Side-chain edits in a nanobody directed at a Hoyosella CRP-like cAMP-binding protein

Target sequence: MPLRPDDVDALAARIQARSYDFAERIFTGGEASAGVWIVKSGRVELTVGSGKRRVVVQILRGGDVDGDVQHFLGHPMPYSAHALGDATLLFLGVRDFEDLLSRHPTVARRWLQTVAQRVATSQDRIIGLLGCGMVEQVARMLIDEAVDGVVELPQKTLAAMLGVQRQSLNRVLKKFERAGFVRVRYSAVDILNMHGLAAAVTA

Starting nanobody sequence: QVQLQESGGGLVQPGGSLRLSCAASGTTDSIYLMGWYRQAPGKERELVASILGGGIIYYAESVEGRFTISRDNVKNTLYLQMNSLKPEDTAMYYCRDALTNSWGQGTQVTVSS

Structure prediction before any mutation:
Amino acid sequence: MPLRPDDVDALAARIQARSYDFAERIFTGGEASAGVWIVKSGRVELTVGSGKRRVVVQILRGGDVDGDVQHFLGHPMPYSAHALGDATLLFLGVRDFEDLLSRHPTVARRWLQTVAQRVATSQDRIIGLLGCGMVEQVARMLIDEAVDGVVELPQKTLAAMLGVQRQSLNRVLKKFERAGFVRVRYSAVDILNMHGLAAAVTA
Amino acid sequence: QVQLQESGGGLVQPGGSLRLSCAASGTTDSIYLMGWYRQAPGKERELVASILGGGIIYYAESVEGRFTISRDNVKNTLYLQMNSLKPEDTAMYYCRDALTNSWGQGTQVTVSS
Repeated sequence: MPLRPDDVDALAARIQARSYDFAERIFTGGEASAGVWIVKSGRVELTVGSGKRRVVVQILRGGDVDGDVQHFLGHPMPYSAHALGDATLLFLGVRDFEDLLSRHPTVARRWLQTVAQRVATSQDRIIGLLGCGMVEQVARMLIDEAVDGVVELPQKTLAAMLGVQRQSLNRVLKKFERAGFVRVRYSAVDILNMHGLAAAVTA
Repeated sequence: QVQLQESGGGLVQPGGSLRLSCAASGTTDSIYLMGWYRQAPGKERELVASILGGGIIYYAESVEGRFTISRDNVKNTLYLQMNSLKPEDTAMYYCRDALTNSWGQGTQVTVSS
């Protein structure tokens, strides 16, 4: 069925907006998916483990979605989510999400395409982690995470995303800085030469 | 309150193209449930295209493949690229943010030889 203005109104009425402060928990690993989360603004960190075993699975940004896959599969959330600063998320509960998809096959088809895109992105990340040396892994991460030429994440988070010690990450960042590819700042990395950094990925 | 202002309408020949813009002001960016609607004289307003969130975009069957909705979050501007325009596309086009129930003033698109 085509999406009518009244359908958009009904959907807007069912969406819950929630604001979060830095480090505030959004959901906990092991919980059942209660619906679909959409990041409206800000950033969300997805993590597994704690302390030195903490791994950052992904950083979600405006427009990113979570919870839908676990709902489709009937699986618990495999990670916890925390805000990295001020963030606003939209939430659509399971019943309303299923109603949307069942009433509008065109929307369901588009949703499937977004899931397929996320699978492809995850496969590329796995290939990078398993098939690349550390220099290439750091370069790939910086390119993937950059927004307007800046990776605004602390080195602790970047190291957790690669599953390496902070000291090992810092050595590669200093190598790139000496080469003029990046500039390291407090809690940020500026990309000064994207071409040079991209060449490190293929090397 | 979000304030929305459309632009980019005009007169164009069949097969031509136009790009509509909707500048949003007065609130933070919302990339969810923003869309374009149109109303031809004597007809009901219809949804043309909407960004539903999470990269999910809806198009009316009559415009799919010809129109493209997009948003520049930095400029807080919603766009509608309209290609292969037909006389049936003639209407007043409105931008809307459904989360805040805000409408623009509309911009006229006329497709005729």

The site on the target, a CRP-like cAMP-binding protein from Hoyosella, comprised the N-terminal segment from Pro2 to Ile15, neighbouring strands and loops, and a helical surface around Trp111. The nanobody binder approached it with all three complementarity-determining regions (CDRs) and part of its framework. Numbering is sequential along each chain and follows no antibody scheme. All structures and binding outcomes were computed, and none was measured. Each variant was built on, and compared with, the best design so far, called the working design.

1. Given p.Arg96Glu, the variant was expected to fall far short of the working design in binding. Arg96 in CDR3 had formed a salt bridge with target Asp9, and the variant could not be placed on the target reliably. Glutamate probably replaced that attraction with repulsion between like charges. Arg96 was retained.

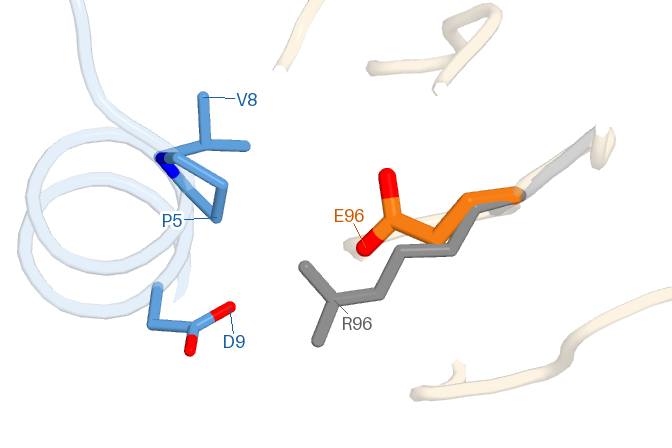
The p.Arg96Glu variant is laid onto the earlier design's pose near target Pro5, Val8 and Asp9, with the old side chain gray, the new one orange and target residues blue. Dashes in these pictures mark polar contacts in a single prediction; the text counts only contacts that most of the models share.

2. For p.Gly54Met, predicted binding was down. Gly54 in CDR2 had lightly brushed target Ile38, Gly63, Val65 and Thr114, whereas methionine only grazed Gly63. The long nonpolar side chain apparently found nowhere to settle, and the edit was dropped.

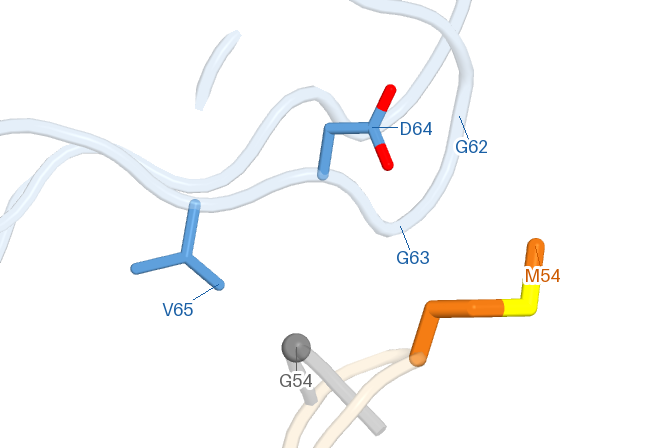
The p.Gly54Met edit is shown with target Gly62, Gly63, Asp64 and Val65.

3. The p.Leu52Phe variant's predicted binding roughly paralleled that of the working design. In CDR2, Leu52 had rested against target Leu3 and Val107, while phenylalanine met Leu3 and Leu11. Binder Tyr32 gained packing and a hydrogen bond at target Gly62, but binder Leu33 lost target Ile15. The exchanges seemed to cancel, and Leu52 stayed.

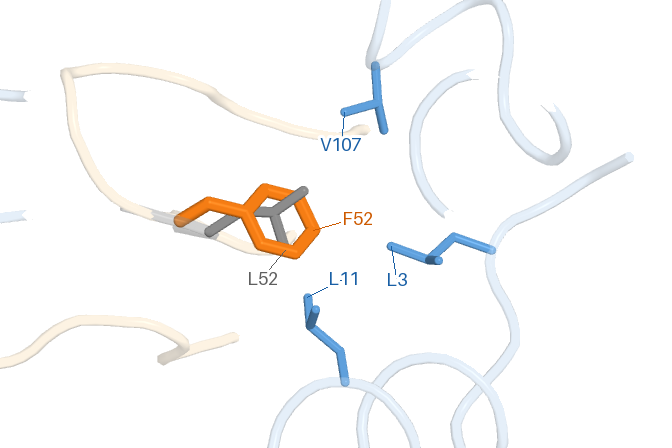
The p.Leu52Phe edit is shown with target Leu3, Leu11 and Val107.

4. The p.Ile56Asn variant, modelled with the target, was seemingly a much weaker binder. Ile56 in CDR2 had lain against target Arg110, Trp111 and Thr114, and with asparagine no dependable complex emerged. A small polar amide was presumably a poor cover for the tryptophan ring. The edit was discarded.

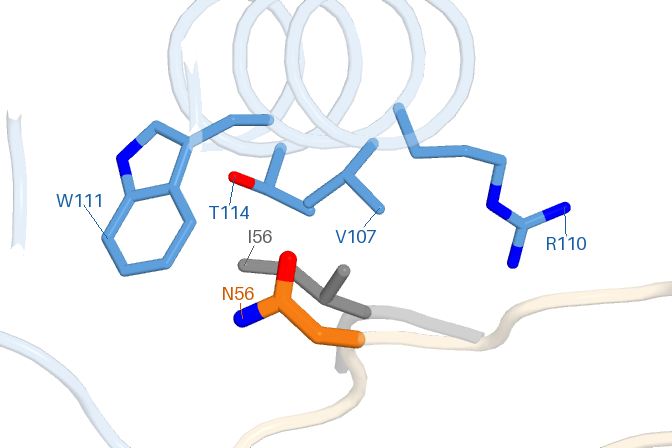
The p.Ile56Asn variant is laid onto the earlier design's pose near target Val107, Arg110, Trp111 and Thr114.

5. For predicted binding, p.Ile56Phe was beneficial. Phenylalanine kept target Trp111 and exchanged Arg110 and Thr114 for Leu3, Leu100 and Val107, a hydrophobic pocket that plausibly suited the ring. Binder Leu52 shifted from target Leu3 and Val107 to Ile38, and binder Leu33 traded target Ile15 for Val8. This variant became the working design.

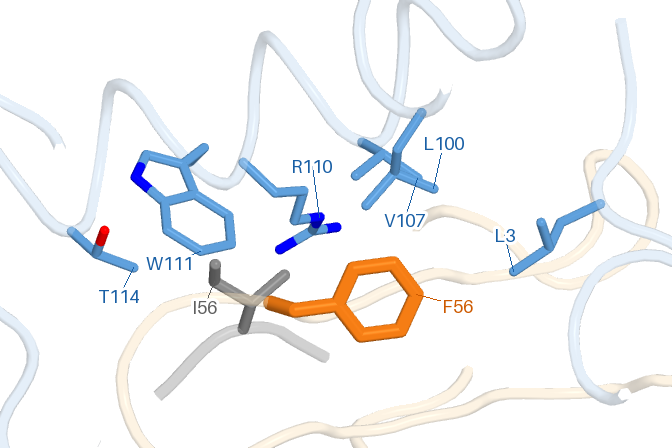
The p.Ile56Phe edit is shown with target Leu3, Leu100, Val107, Arg110, Trp111 and Thr114.

6. Carrying p.Gly54Lys, the binder was predicted to be improved in binding. Gly54 by now made a main-chain hydrogen bond with target Gly63. Lysine preserved it, packed against Gly63 and Asp64, and formed a salt bridge with Asp64. Its positive charge probably supplied what methionine had lacked, although the two were tested in different backgrounds. The edit was carried forward.

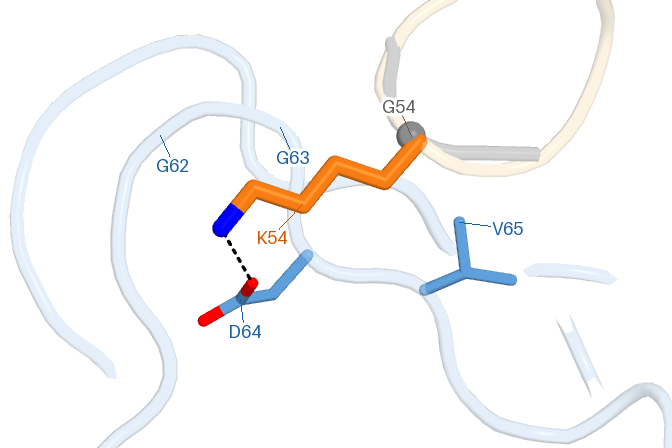
The p.Gly54Lys edit is shown with target Gly62, Gly63, Asp64 and Val65.

7. With p.Gly53His, the variant was expected to bind far less well than the working design. Gly53 in CDR2 had made only glancing contact with target Ile38 and Gly63, and histidine left the binding position uncertain. The ring may have lacked room, or the loop may have needed a backbone conformation that favors glycine. Gly53 was kept.

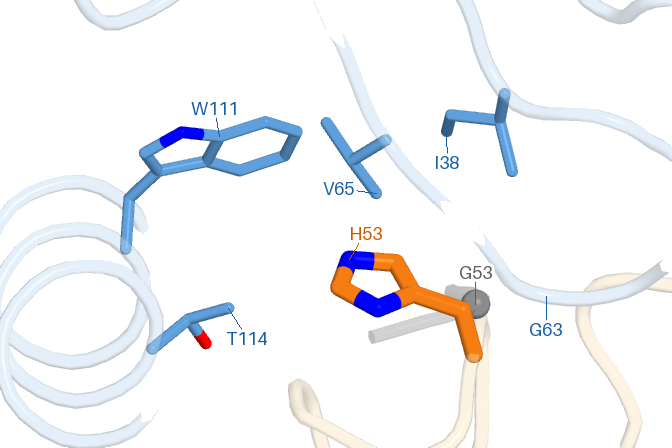
The p.Gly53His edit is shown with target Ile38, Gly63, Val65, Trp111 and Thr114.

8. The prediction for p.Arg96Lys was that binding was sharply down. Although the positive charge facing target Asp9 was conserved, no reliable complex was obtained. Together with the glutamate result, this suggested that the salt bridge depended on arginine's reach and broad guanidinium group as well as its charge. Arg96 again remained.

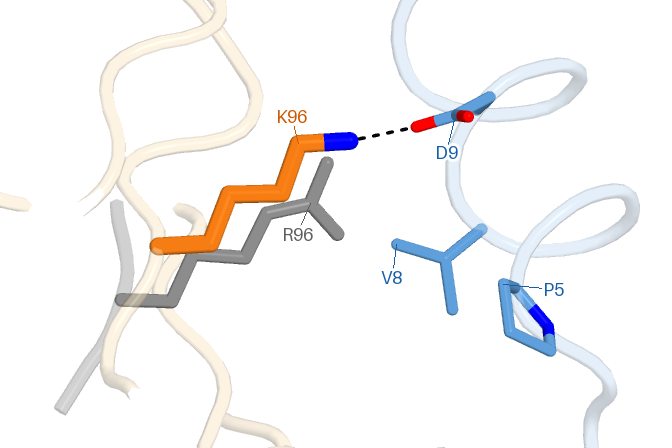
The p.Arg96Lys edit is shown with target Pro5, Val8 and Asp9.

9. The p.Tyr59Phe variant's computed binding underperformed that of the working design by a wide margin. Both rings packed against target Arg110 from this CDR2 position, so the contacts did not explain the cost of removing the hydroxyl. Tyr59 was retained.

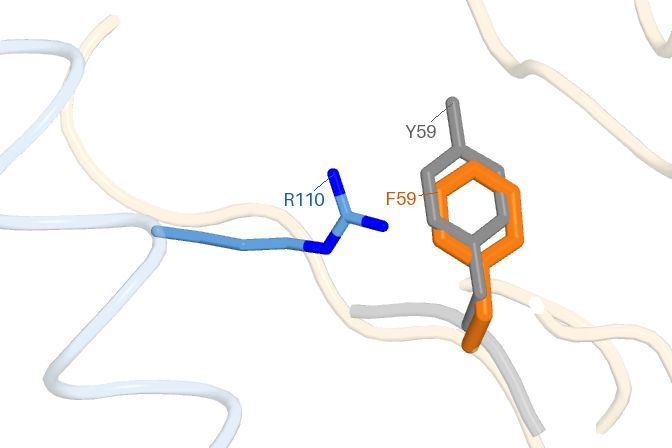
The p.Tyr59Phe edit is shown with target Arg110.

10. Modelled in complex, the p.Phe56Gly variant appeared to be a far weaker binder. Phe56 had occupied the space among target Leu3, Leu100, Val107 and Trp111, and without it the binder had no convincing placement. Like asparagine, glycine presumably left this pocket without a hydrophobic partner. The edit was dropped.

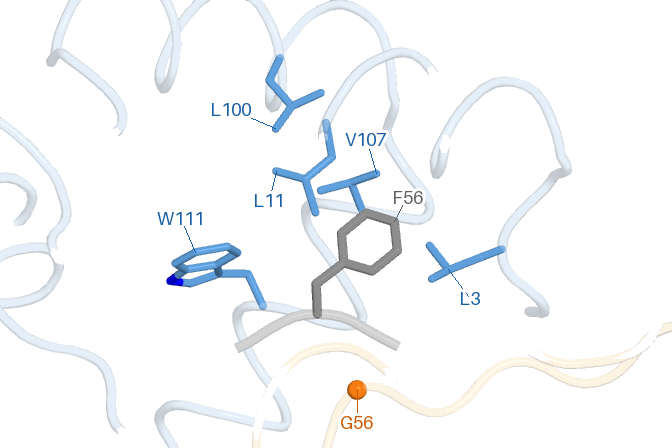
The p.Phe56Gly edit is shown with target Leu3, Leu11, Leu100, Val107 and Trp111.

11. In the models, p.Tyr32Thr was beneficial for binding. Tyr32 in CDR1 had leaned on target Lys40, which threonine scarcely reached. However, binder Ser30 now packed against and hydrogen-bonded to Lys40, and binder Ile31 formed a main-chain hydrogen bond with it. The smaller side chain probably let the loop settle against the target strand. This variant became the working design.

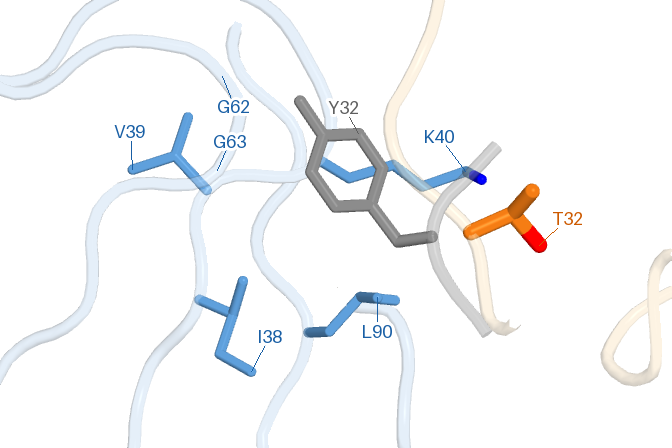
The p.Tyr32Thr edit is shown with target Ile38, Val39, Lys40, Gly62, Gly63 and Leu90.

12. Carrying p.Leu52Phe in this newer background, the binder was greatly impaired in predicted binding. Leu52 now sat against target Ile38 and Leu90, and phenylalanine exchanged Leu90 for Ile15. CDR1 also rearranged at target Lys40: binder Asp29 gained a salt bridge, Ser30 lost its packing and moved its hydrogen bond to the lysine's backbone, and Ile31 lost its main-chain pairing. A ring tolerated earlier apparently no longer fitted, and Leu52 stayed.

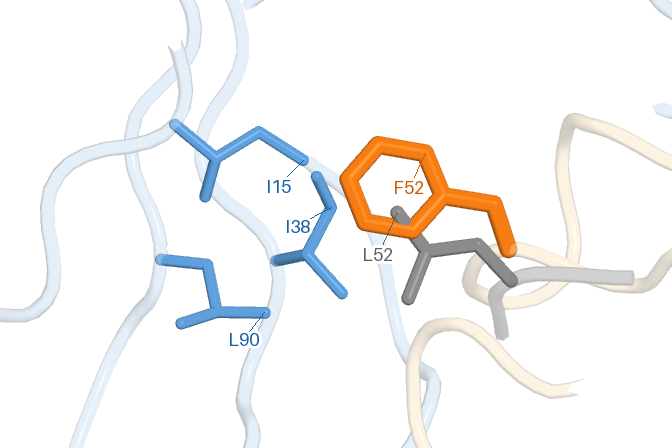
The p.Leu52Phe edit is shown with target Ile15, Ile38 and Leu90.

13. Given p.Ile31Thr, the variant was expected to roughly equal the working design in binding. Threonine preserved this CDR1 position's backbone hydrogen bonds to target Lys40 and added bonds to the backbone of target Val39 and Gly63. It lost packing with target Gly62, while binder Leu52 lost target Leu90. The polar gains seemed to offset the lost packing, and Ile31 was kept.

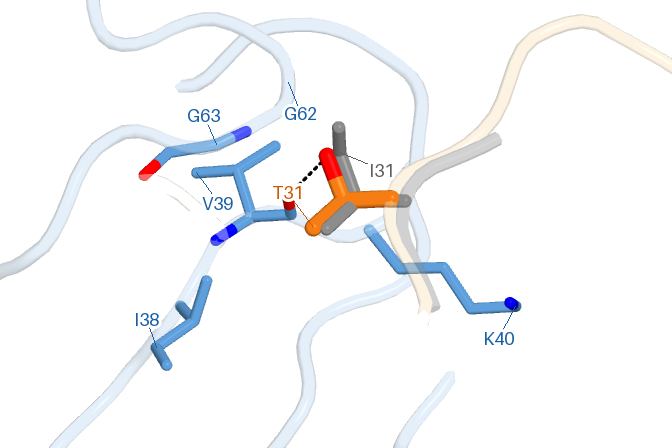
The p.Ile31Thr edit is shown with target Ile38, Val39, Lys40, Gly62 and Gly63.

14. For p.Ile57Phe, computed binding was down. Ile57 in CDR2 had packed against target Arg110, which phenylalanine only skimmed. At target Lys40, binder Asp29 gained a salt bridge, but binder Ser30 lost its contacts and Ile31 its main-chain pairing. Either the looser fit or the shift in CDR1 could have been responsible. The edit was discarded.

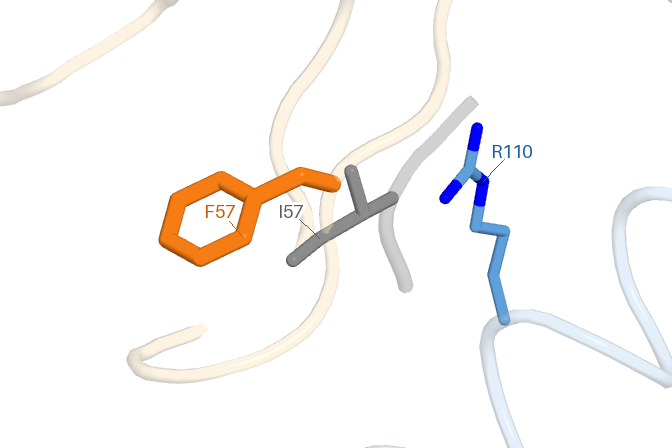
The p.Ile57Phe edit is shown with target Arg110.

15. The p.Phe56Leu variant's predicted binding approximately matched that of the working design. Leucine held target Val107 and Trp111 but gave up Leu3, Leu11 and Leu100. Binder Leu47, Leu52 and Lys54 also lost packing with target Val8, Leu90 and Asp64, respectively. That these losses cost so little suggested that hydrophobic cover of Val107 and Trp111 mattered more than aromaticity. Phe56 remained.

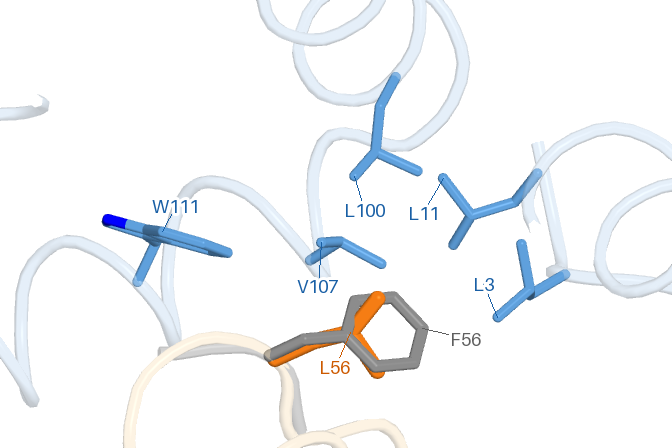
The p.Phe56Leu edit is shown with target Leu3, Leu11, Leu100, Val107 and Trp111.

16. The p.Leu52Ile variant, modelled with the target, seemed a much weaker binder. Leucine had fitted against target Ile38 and Leu90, whereas its isomer only brushed Leu11 and Ile38. At target Lys40, binder Asp29 again gained a salt bridge, and the main-chain pairing passed from binder Ile31 to Ser30, which lost its earlier contacts. Since phenylalanine had also fared badly in this background, leucine's shape probably mattered beyond its hydrophobicity. Leu52 was retained.

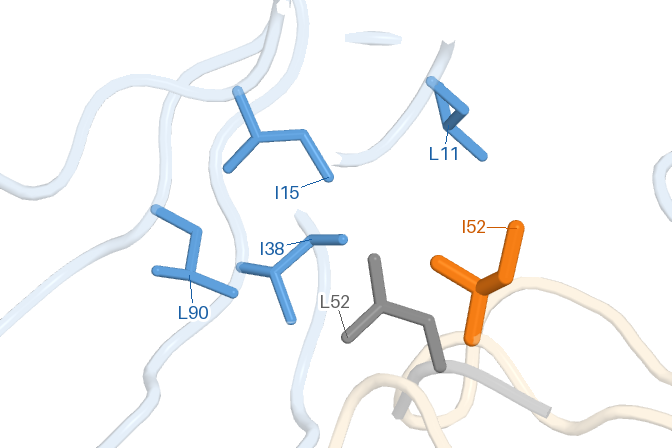
The p.Leu52Ile edit is shown with target Leu11, Ile15, Ile38 and Leu90.

The best design overall was p.Tyr32Thr/p.Gly54Lys/p.Ile56Phe. It gave a confidently modelled interface and was predicted to bind far better than the starting nanobody.

Final nanobody sequence: QVQLQESGGGLVQPGGSLRLSCAASGTTDSITLMGWYRQAPGKERELVASILGKGFIYYAESVEGRFTISRDNVKNTLYLQMNSLKPEDTAMYYCRDALTNSWGQGTQVTVSS

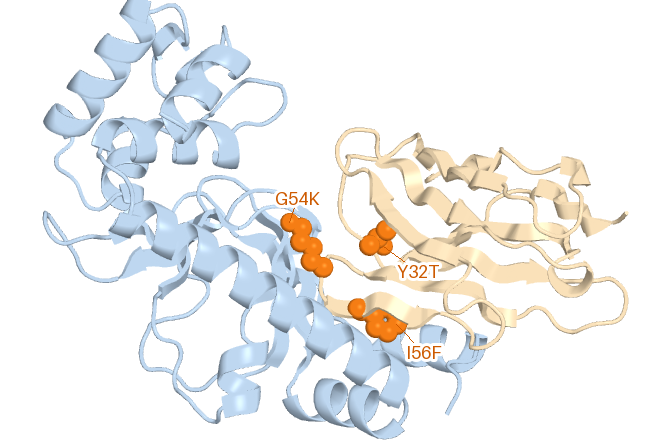
The whole final complex is shown with the target pale blue, the binder pale orange and the side chains that differ from the start as orange spheres.

For this target, the predictions favored a sizeable hydrophobic side chain, phenylalanine or leucine, at binder position 56 against target Val107 and Trp111. They favored arginine at 96 opposite target Asp9, lysine at 54 opposite target Asp64, and leucine at 52 against target Ile38 and Leu90. Threonine was preferred to tyrosine at 32, apparently letting CDR1 bond with target Lys40, while position 31 accepted isoleucine or threonine. Glycine at 53 was best left in place, as were Ile57 and Tyr59 beside target Arg110. Binder Leu33, Tyr37, Leu47, Tyr58 and Leu99 covered the target's N-terminal segment but were not varied.

The models argued against glycine or asparagine at 56, histidine at 53, methionine at 54 and phenylalanine at 57. They also disfavored even conservative replacements at 59, at 96 and, in the final background, at 52. A salt bridge from binder Asp29 to target Lys40 was no sign of progress, since it appeared only in variants that lost Ile31's main-chain pairing and were predicted to bind less well.